The starting design is a 68-residue helical minibinder against an EthD domain-containing protein from Actinomycetota.

Target sequence: MATLTVLYTKPEADAEAFLAEYKSDHLPIAAKFPKMTSHTTTVFSGTPRGTEAPYYVMFVGTWASQEDMQAAMGDPSIMEASKHAMGMTQKYGNKAEMLIGDEA

Starting binder: SAQEKLFYSIFSLLMAAYKALSEDGLIYARDLGKKYLKDEVDRQTIPMFFEFYLRFVRKKLAAEAAAQ

Modelled complex:
Amino acid sequence: MATLTVLYTKPEADAEAFLAEYKSDHLPIAAKFPKMTSHTTTVFSGTPRGTEAPYYVMFVGTWASQEDMQAAMGDPSIMEASKHAMGMTQKYGNKAEMLIGDEA
Amino acid sequence: SAQEKLFYSIFSLLMAAYKALSEDGLIYARDLGKKYLKDEVDRQTIPMFFEFYLRFVRKKLAAEAAAQ
């Protein structure tokens, strides 16, 4: 089982507008990734110590294998999603980090 | 727009190089992006995927060489 995780930092202003645009516009684009078996989106509310979380939104997409995930990274849907995500982070002044992983 | 079409054309070259396991093709597509793309988002996106694809291409080529 292989994963793509995208972590977005919280915008200093208009974080609720970022989340709304993410849900309405970005998620439908990301849902097109070929052979993705599942995806989740998490909005972080804080840490167990009551401090602000270091990230605001997390996307996790899951594939049956690294081979399937690597093939998806070569699909045109990645171009559309990447342009939209980078456009959002430029608009809101936050950052996105992409991580690849496997089930332990 | 013409810049949007150019972005997708350059990204498609990058993806074709990725599928072909061609480091030279990746470099070529990255350099086209540096030269011709004007939009800041587009200019940031191409190098990010270049680095991502280059790492996978190099890993795959090394694994293929070791298997021979």

All structures and effects here are computed predictions, and real binding may differ.

The binder lays helices 1 and 3 against a mostly helical, methionine-rich stretch of the target. On helix 1, F7, Y8, F11 and M15 cover the surface from target G74 to K83, while Y18 and K19 hydrogen-bond to the target backbone. On helix 3, V41, M48, F49, F52, Y53 and F56 meet a largely nonpolar patch that includes target M73, I78, M86, M98 and I100. Binder D42 forms a salt bridge with target K83.

## M15K

The M15K variant is predicted to bind more weakly than the start. Binder M15 rests against target G74, D75, P76 and M79. The variant cannot be placed reliably, but a charged tip probably suits this snug site less well than methionine does.

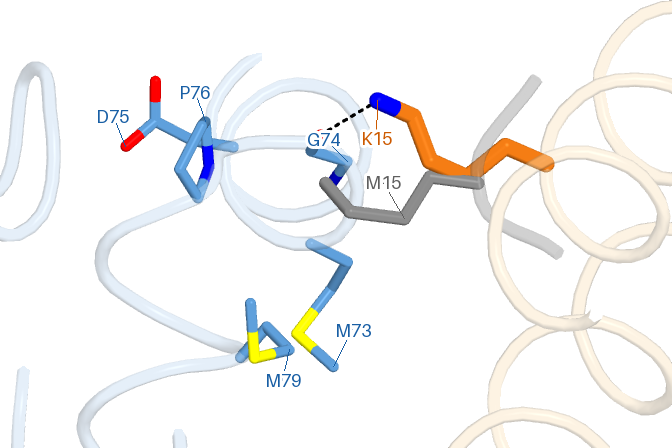
M15K, with the old side chain in gray, the new one in orange, and target M73, G74, D75, P76 and M79 in blue. The close-ups each come from a single predicted structure, whose polar contacts are dashed; the text goes by what most predictions agree on, which may be fewer bonds.

## Y8R/F56Y

With Y8R/F56Y, predicted binding is far weaker. Binder Y8 lies against target M79 and K83, and binder F56 against target Q70 and I100. Arginine might repel the lysine, or the added hydroxyl might be costly to bury, but the pose is uncertain and the two effects cannot be separated.

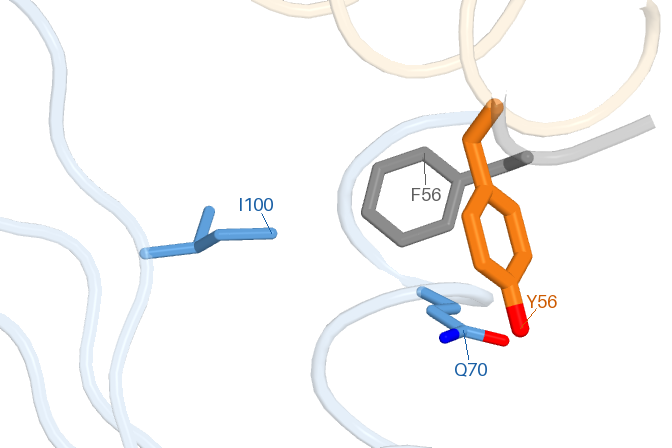
F56Y overlaid on the earlier pose, beside target Q70 and I100.

## F7V

F7V is predicted to bind much more weakly. The binder's ring lies along target K83, and with valine no dependable arrangement emerges. Valine is probably too short to cover the lysine's hydrocarbon stem.

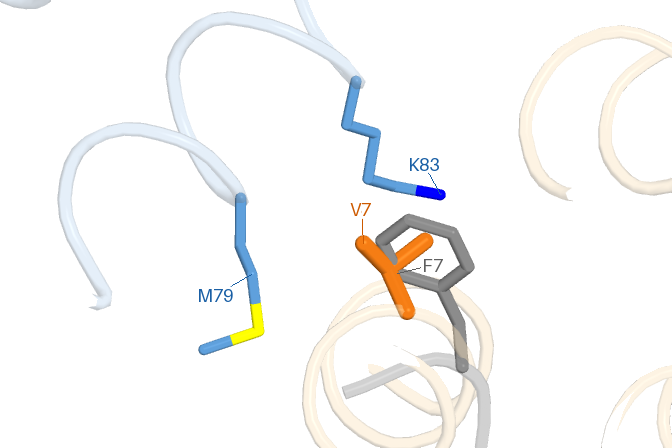
F7V superimposed on the earlier pose, with target M79 and K83.

## F11H

The change F11H weakens predicted binding. Binder F11 presses on target M79, a common pairing of aromatic ring and methionine. Histidine's contacts are unresolved, though its smaller, more polar ring is plausibly a poorer partner.

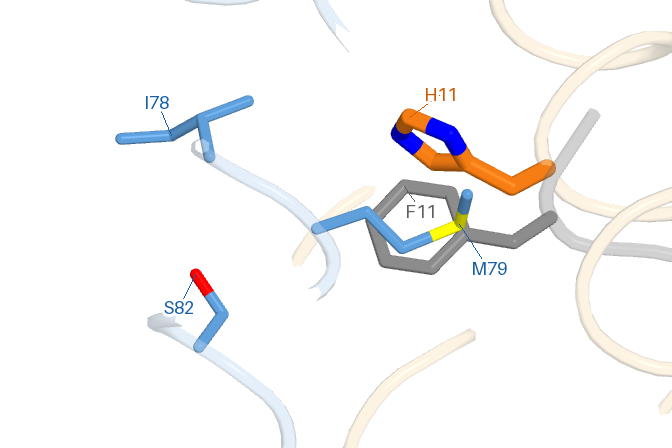
F11H beside target I78, M79 and S82.

## Q44E/F52L

Together, Q44E/F52L give a variant expected to bind far more weakly. Binder Q44 only grazes target M86, whereas binder F52 sits on target M73 and I100. Without a reliable pose, the loss could reflect the new charge, the smaller side chain or both.

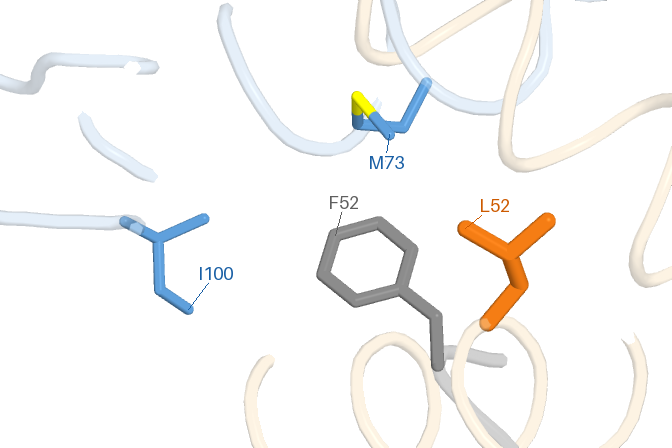
F52L laid onto the earlier pose, near target M73 and I100.

## Y53S

Weaker binding is predicted for Y53S. The binder's tyrosine both leans on target M73 and hydrogen-bonds to its backbone. The variant's placement is uncertain, but serine probably lacks the reach for either job.

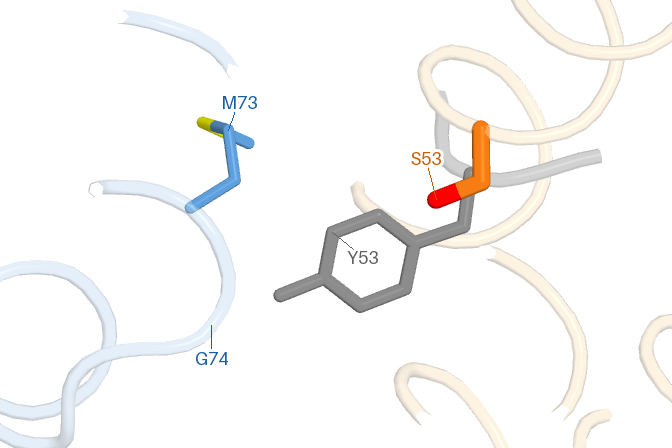
Y53S next to target M73 and G74.

## K19I

K19I leaves predicted binding about the same. The binder's lysine touches target G74 and hydrogen-bonds to its backbone, while isoleucine only brushes it. That bond appears dispensable, although the change is not kept.

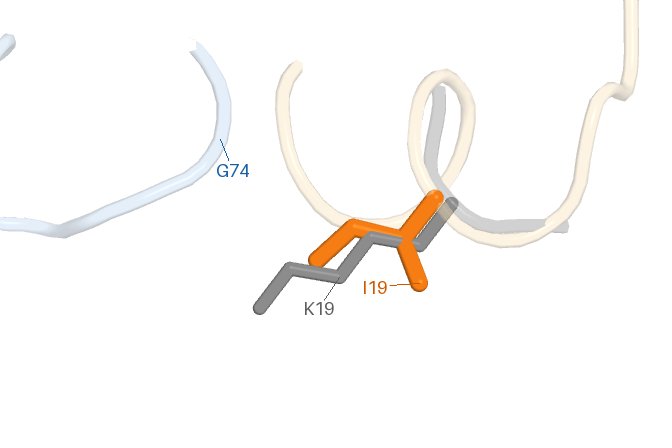
K19I and target G74.

## F11V/E40M

The F11V/E40M variant is predicted to bind far more weakly. It removes the binder's ring from target M79 and the carboxylate that hydrogen-bonds to target Q90. Either loss could matter, and there is no trustworthy pose to distinguish them.

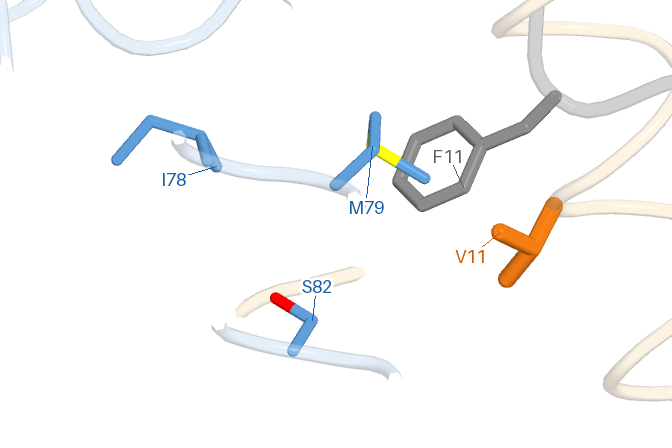
F11V with target I78, M79 and S82.

## T45R

T45R sharply weakens predicted binding. Binder T45 makes only light contact with target S82 and M86, yet it lies amid the contacting face of helix 3. Arginine yields no settled pose, perhaps because a long, positive side chain has no room there, close to target K83.

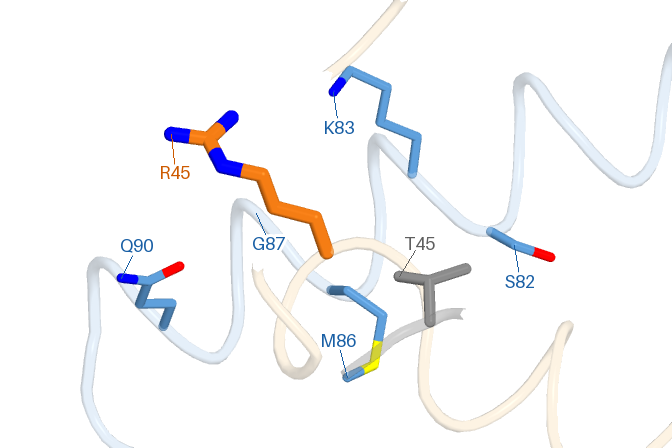
T45R overlaid on the earlier pose, among target S82, K83, M86, G87 and Q90.

## R55K

R55K is predicted to bind about as tightly as the start. Neither side chain keeps a lasting contact with the target, and the positive charge is conserved.

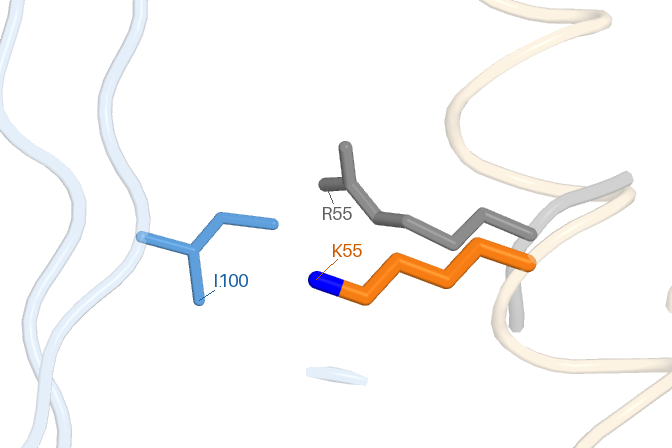
R55K, with target I100.

## E4D/F52W

For E4D/F52W, predicted binding is essentially unchanged. Binder D4 forms a salt bridge with target K83, which the glutamate hardly reaches. Binder W52 retains target M73 and I100 and adds M98, but binder Y53 loses its packing against target M73. Gains and losses may cancel, and neither change is carried forward.

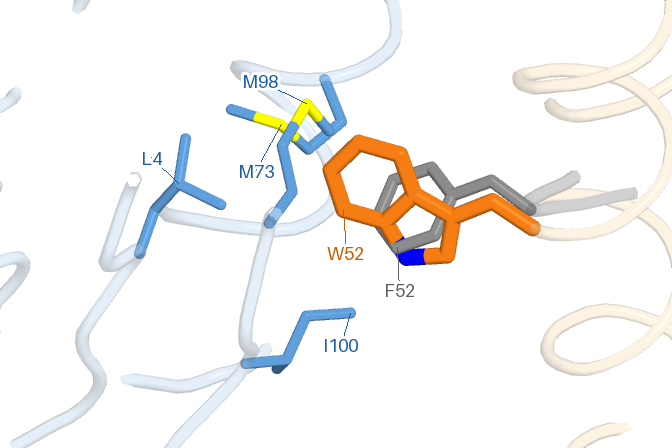
F52W among target L4, M73, M98 and I100.

## Y8D

Y8D makes little difference to predicted binding. Tyrosine covers target M79 and K83, whereas aspartate just skims M79. Elsewhere, binder Y18 gains packing on target Q70 and binder M15 loses target D75. The ring at position 8 seems unnecessary.

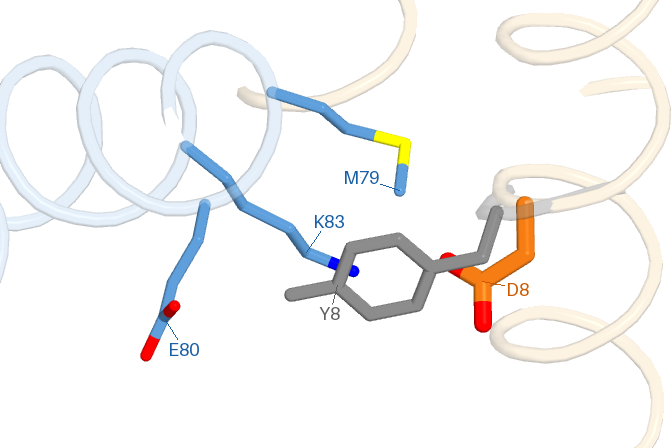
Y8D near target M79, E80 and K83.

## E40K/F49M

E40K/F49M is expected to bind much more weakly. Binder E40 hydrogen-bonds to target Q90, and binder F49 contacts target I78 and S82. The charge reversal or the more flexible methionine could be responsible, but the new contacts cannot be read reliably. The start remains the best design so far.

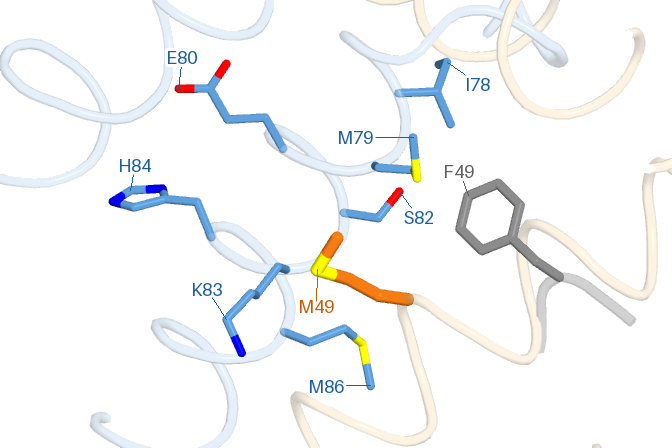
F49M on the earlier pose, with target residues including I78, S82 and M86.

## R55A/F56L

The R55A/F56L variant is predicted to bind more tightly. Binder position 55 has no lasting target contact before or after. Binder L56 keeps target I100 and trades Q70 for M73, while binder F11, T45 and F52 gain packing on target S82, M86 and M98, respectively. Leucine may let the helices settle closer, although its effect is not isolated from alanine's. Both changes enter the best design so far.

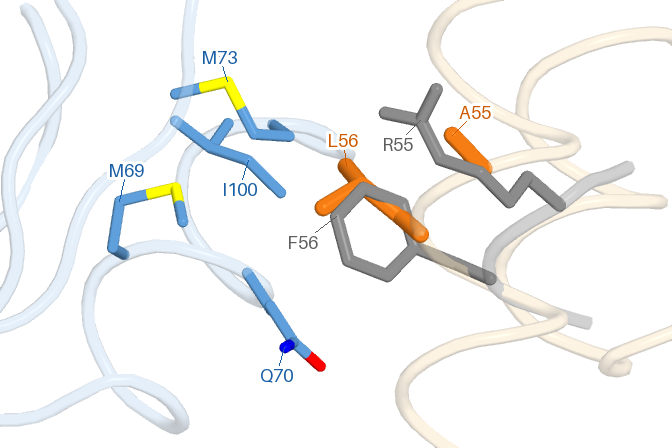
R55A/F56L with target M69, Q70, M73 and I100.

## V41I

Adding V41I weakens predicted binding, so valine stays. Both side chains contact target M86, G87 and Q90, which leaves the difference unexplained.

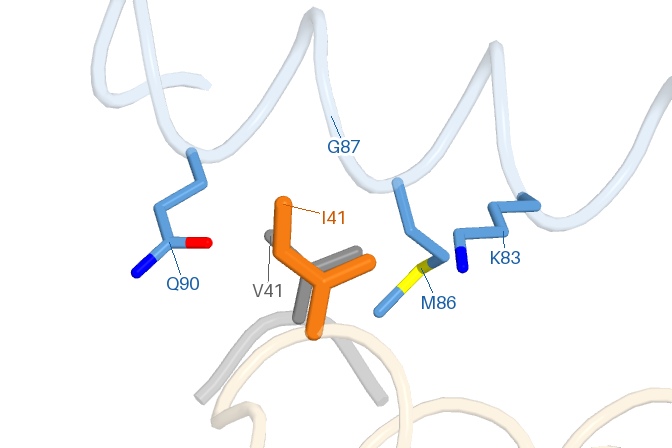
V41I beside target K83, M86, G87 and Q90.

## F49V

Tighter binding is predicted for F49V, and the change is kept. The phenylalanine touches target I78, S82 and M98, while valine scarcely reaches S82. However, binder F11 now meets target I78, binder Q44 rests on target M86, and a backbone hydrogen bond links binder E40 to target Q90. Removing bulk seems to let other residues fit better.

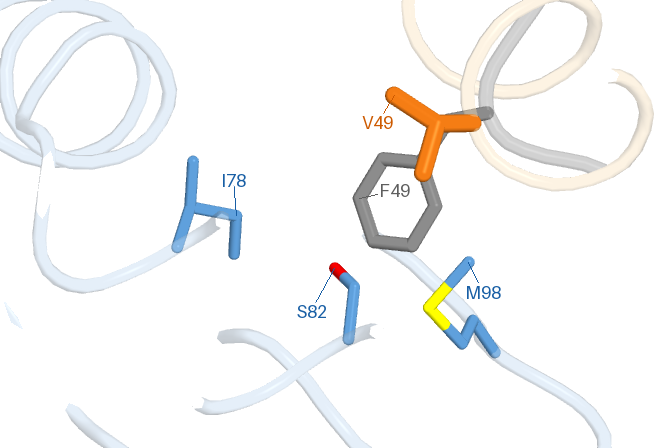
F49V near target I78, S82 and M98.

## F52L

On its own, F52L tightens predicted binding and gives the new best design so far. Leucine keeps target M73 and M98 but gives up L4 and I100. Binder M48 gains target S82, while binder F11 and T45 lose their packing on target S82 and M86, respectively. These contacts do not readily explain the gain. The contrast with Q44E/F52L suggests that either the glutamate was harmful or leucine depends on the intervening changes.

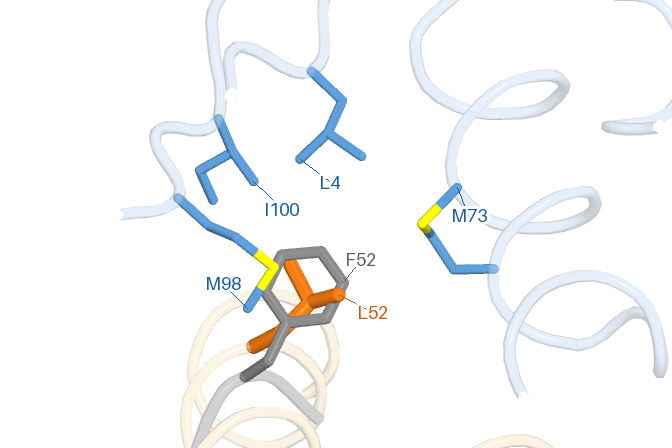
F52L among target L4, M73, M98 and I100.

## K5R/M48F

K5R/M48F is predicted to bind more tightly, and both changes are carried forward. Binder position 5 makes no persistent contact either way. Binder F48 holds target M86 and M98 and exchanges S82 for the strand residue A96. Binder L56 gains target M69, and binder F7 picks up target M79 as binder M15 releases it. A flat ring against two methionines is the likelier source of the gain, though it is not tested alone.

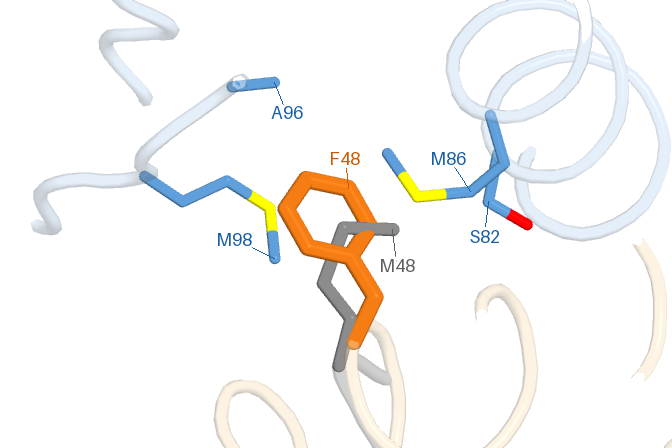
M48F with target S82, M86, A96 and M98.

## A16D

With A16D, predicted binding stays level with the best design so far. Neither residue steadily engages the target, which probably explains why the charge is tolerated. Alanine is retained.

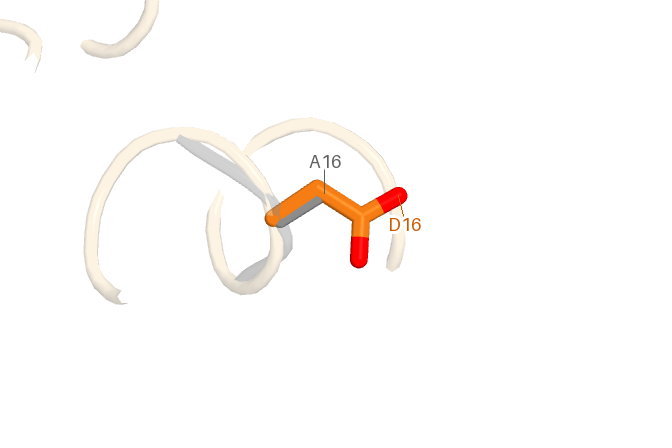
A16D, with no target residue close enough to draw.

## The final design and what the target favors

The best design overall carries K5R/M48F/F49V/F52L/R55A/F56L and is predicted to bind far more tightly than the start, with a confidently modelled interface.

Final binder: SAQERLFYSIFSLLMAAYKALSEDGLIYARDLGKKYLKDEVDRQTIPFVFELYLALVRKKLAAEAAAQ

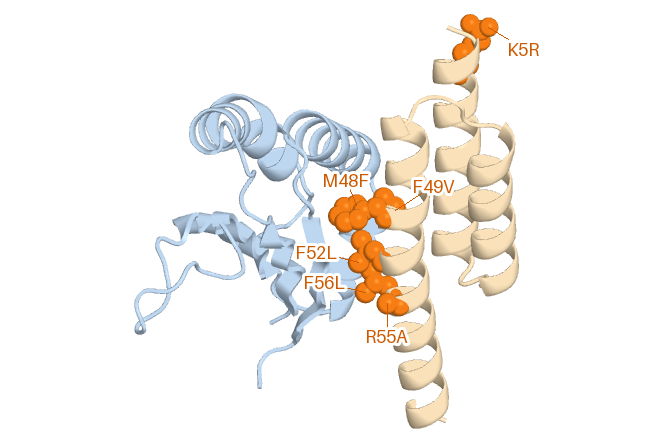
The final complex, with the target in pale blue, the binder in pale orange and the changed side chains as orange spheres.

The predictions favor a hydrophobic face sized to fit the target's methionines. On binder helix 1, that means phenylalanines at 7 and 11 over target I78, M79 and K83, and methionine at 15 beside target G74. On helix 3, they favor a ring at 48 against target M86, A96 and M98, compact valines at 41 and 49, and leucines at 52 and 56 around target M73. Polar contacts frame this face: binder Y18 and Y53 hydrogen-bond to the backbone of target Q70 and M73, and binder D42 and K59 pair with target K83 and D102. Of these four binder residues, only Y53 is tested by a change.

The predictions argue against shrinking binder F7 or Y53, putting polar residues at 11 or 15, enlarging V41, or placing arginine at 45. Binder positions 16, 19 and 55 appear more forgiving. At 49 and 52, smaller aliphatic side chains are favored over phenylalanine in the later designs, even though they touch less of the target.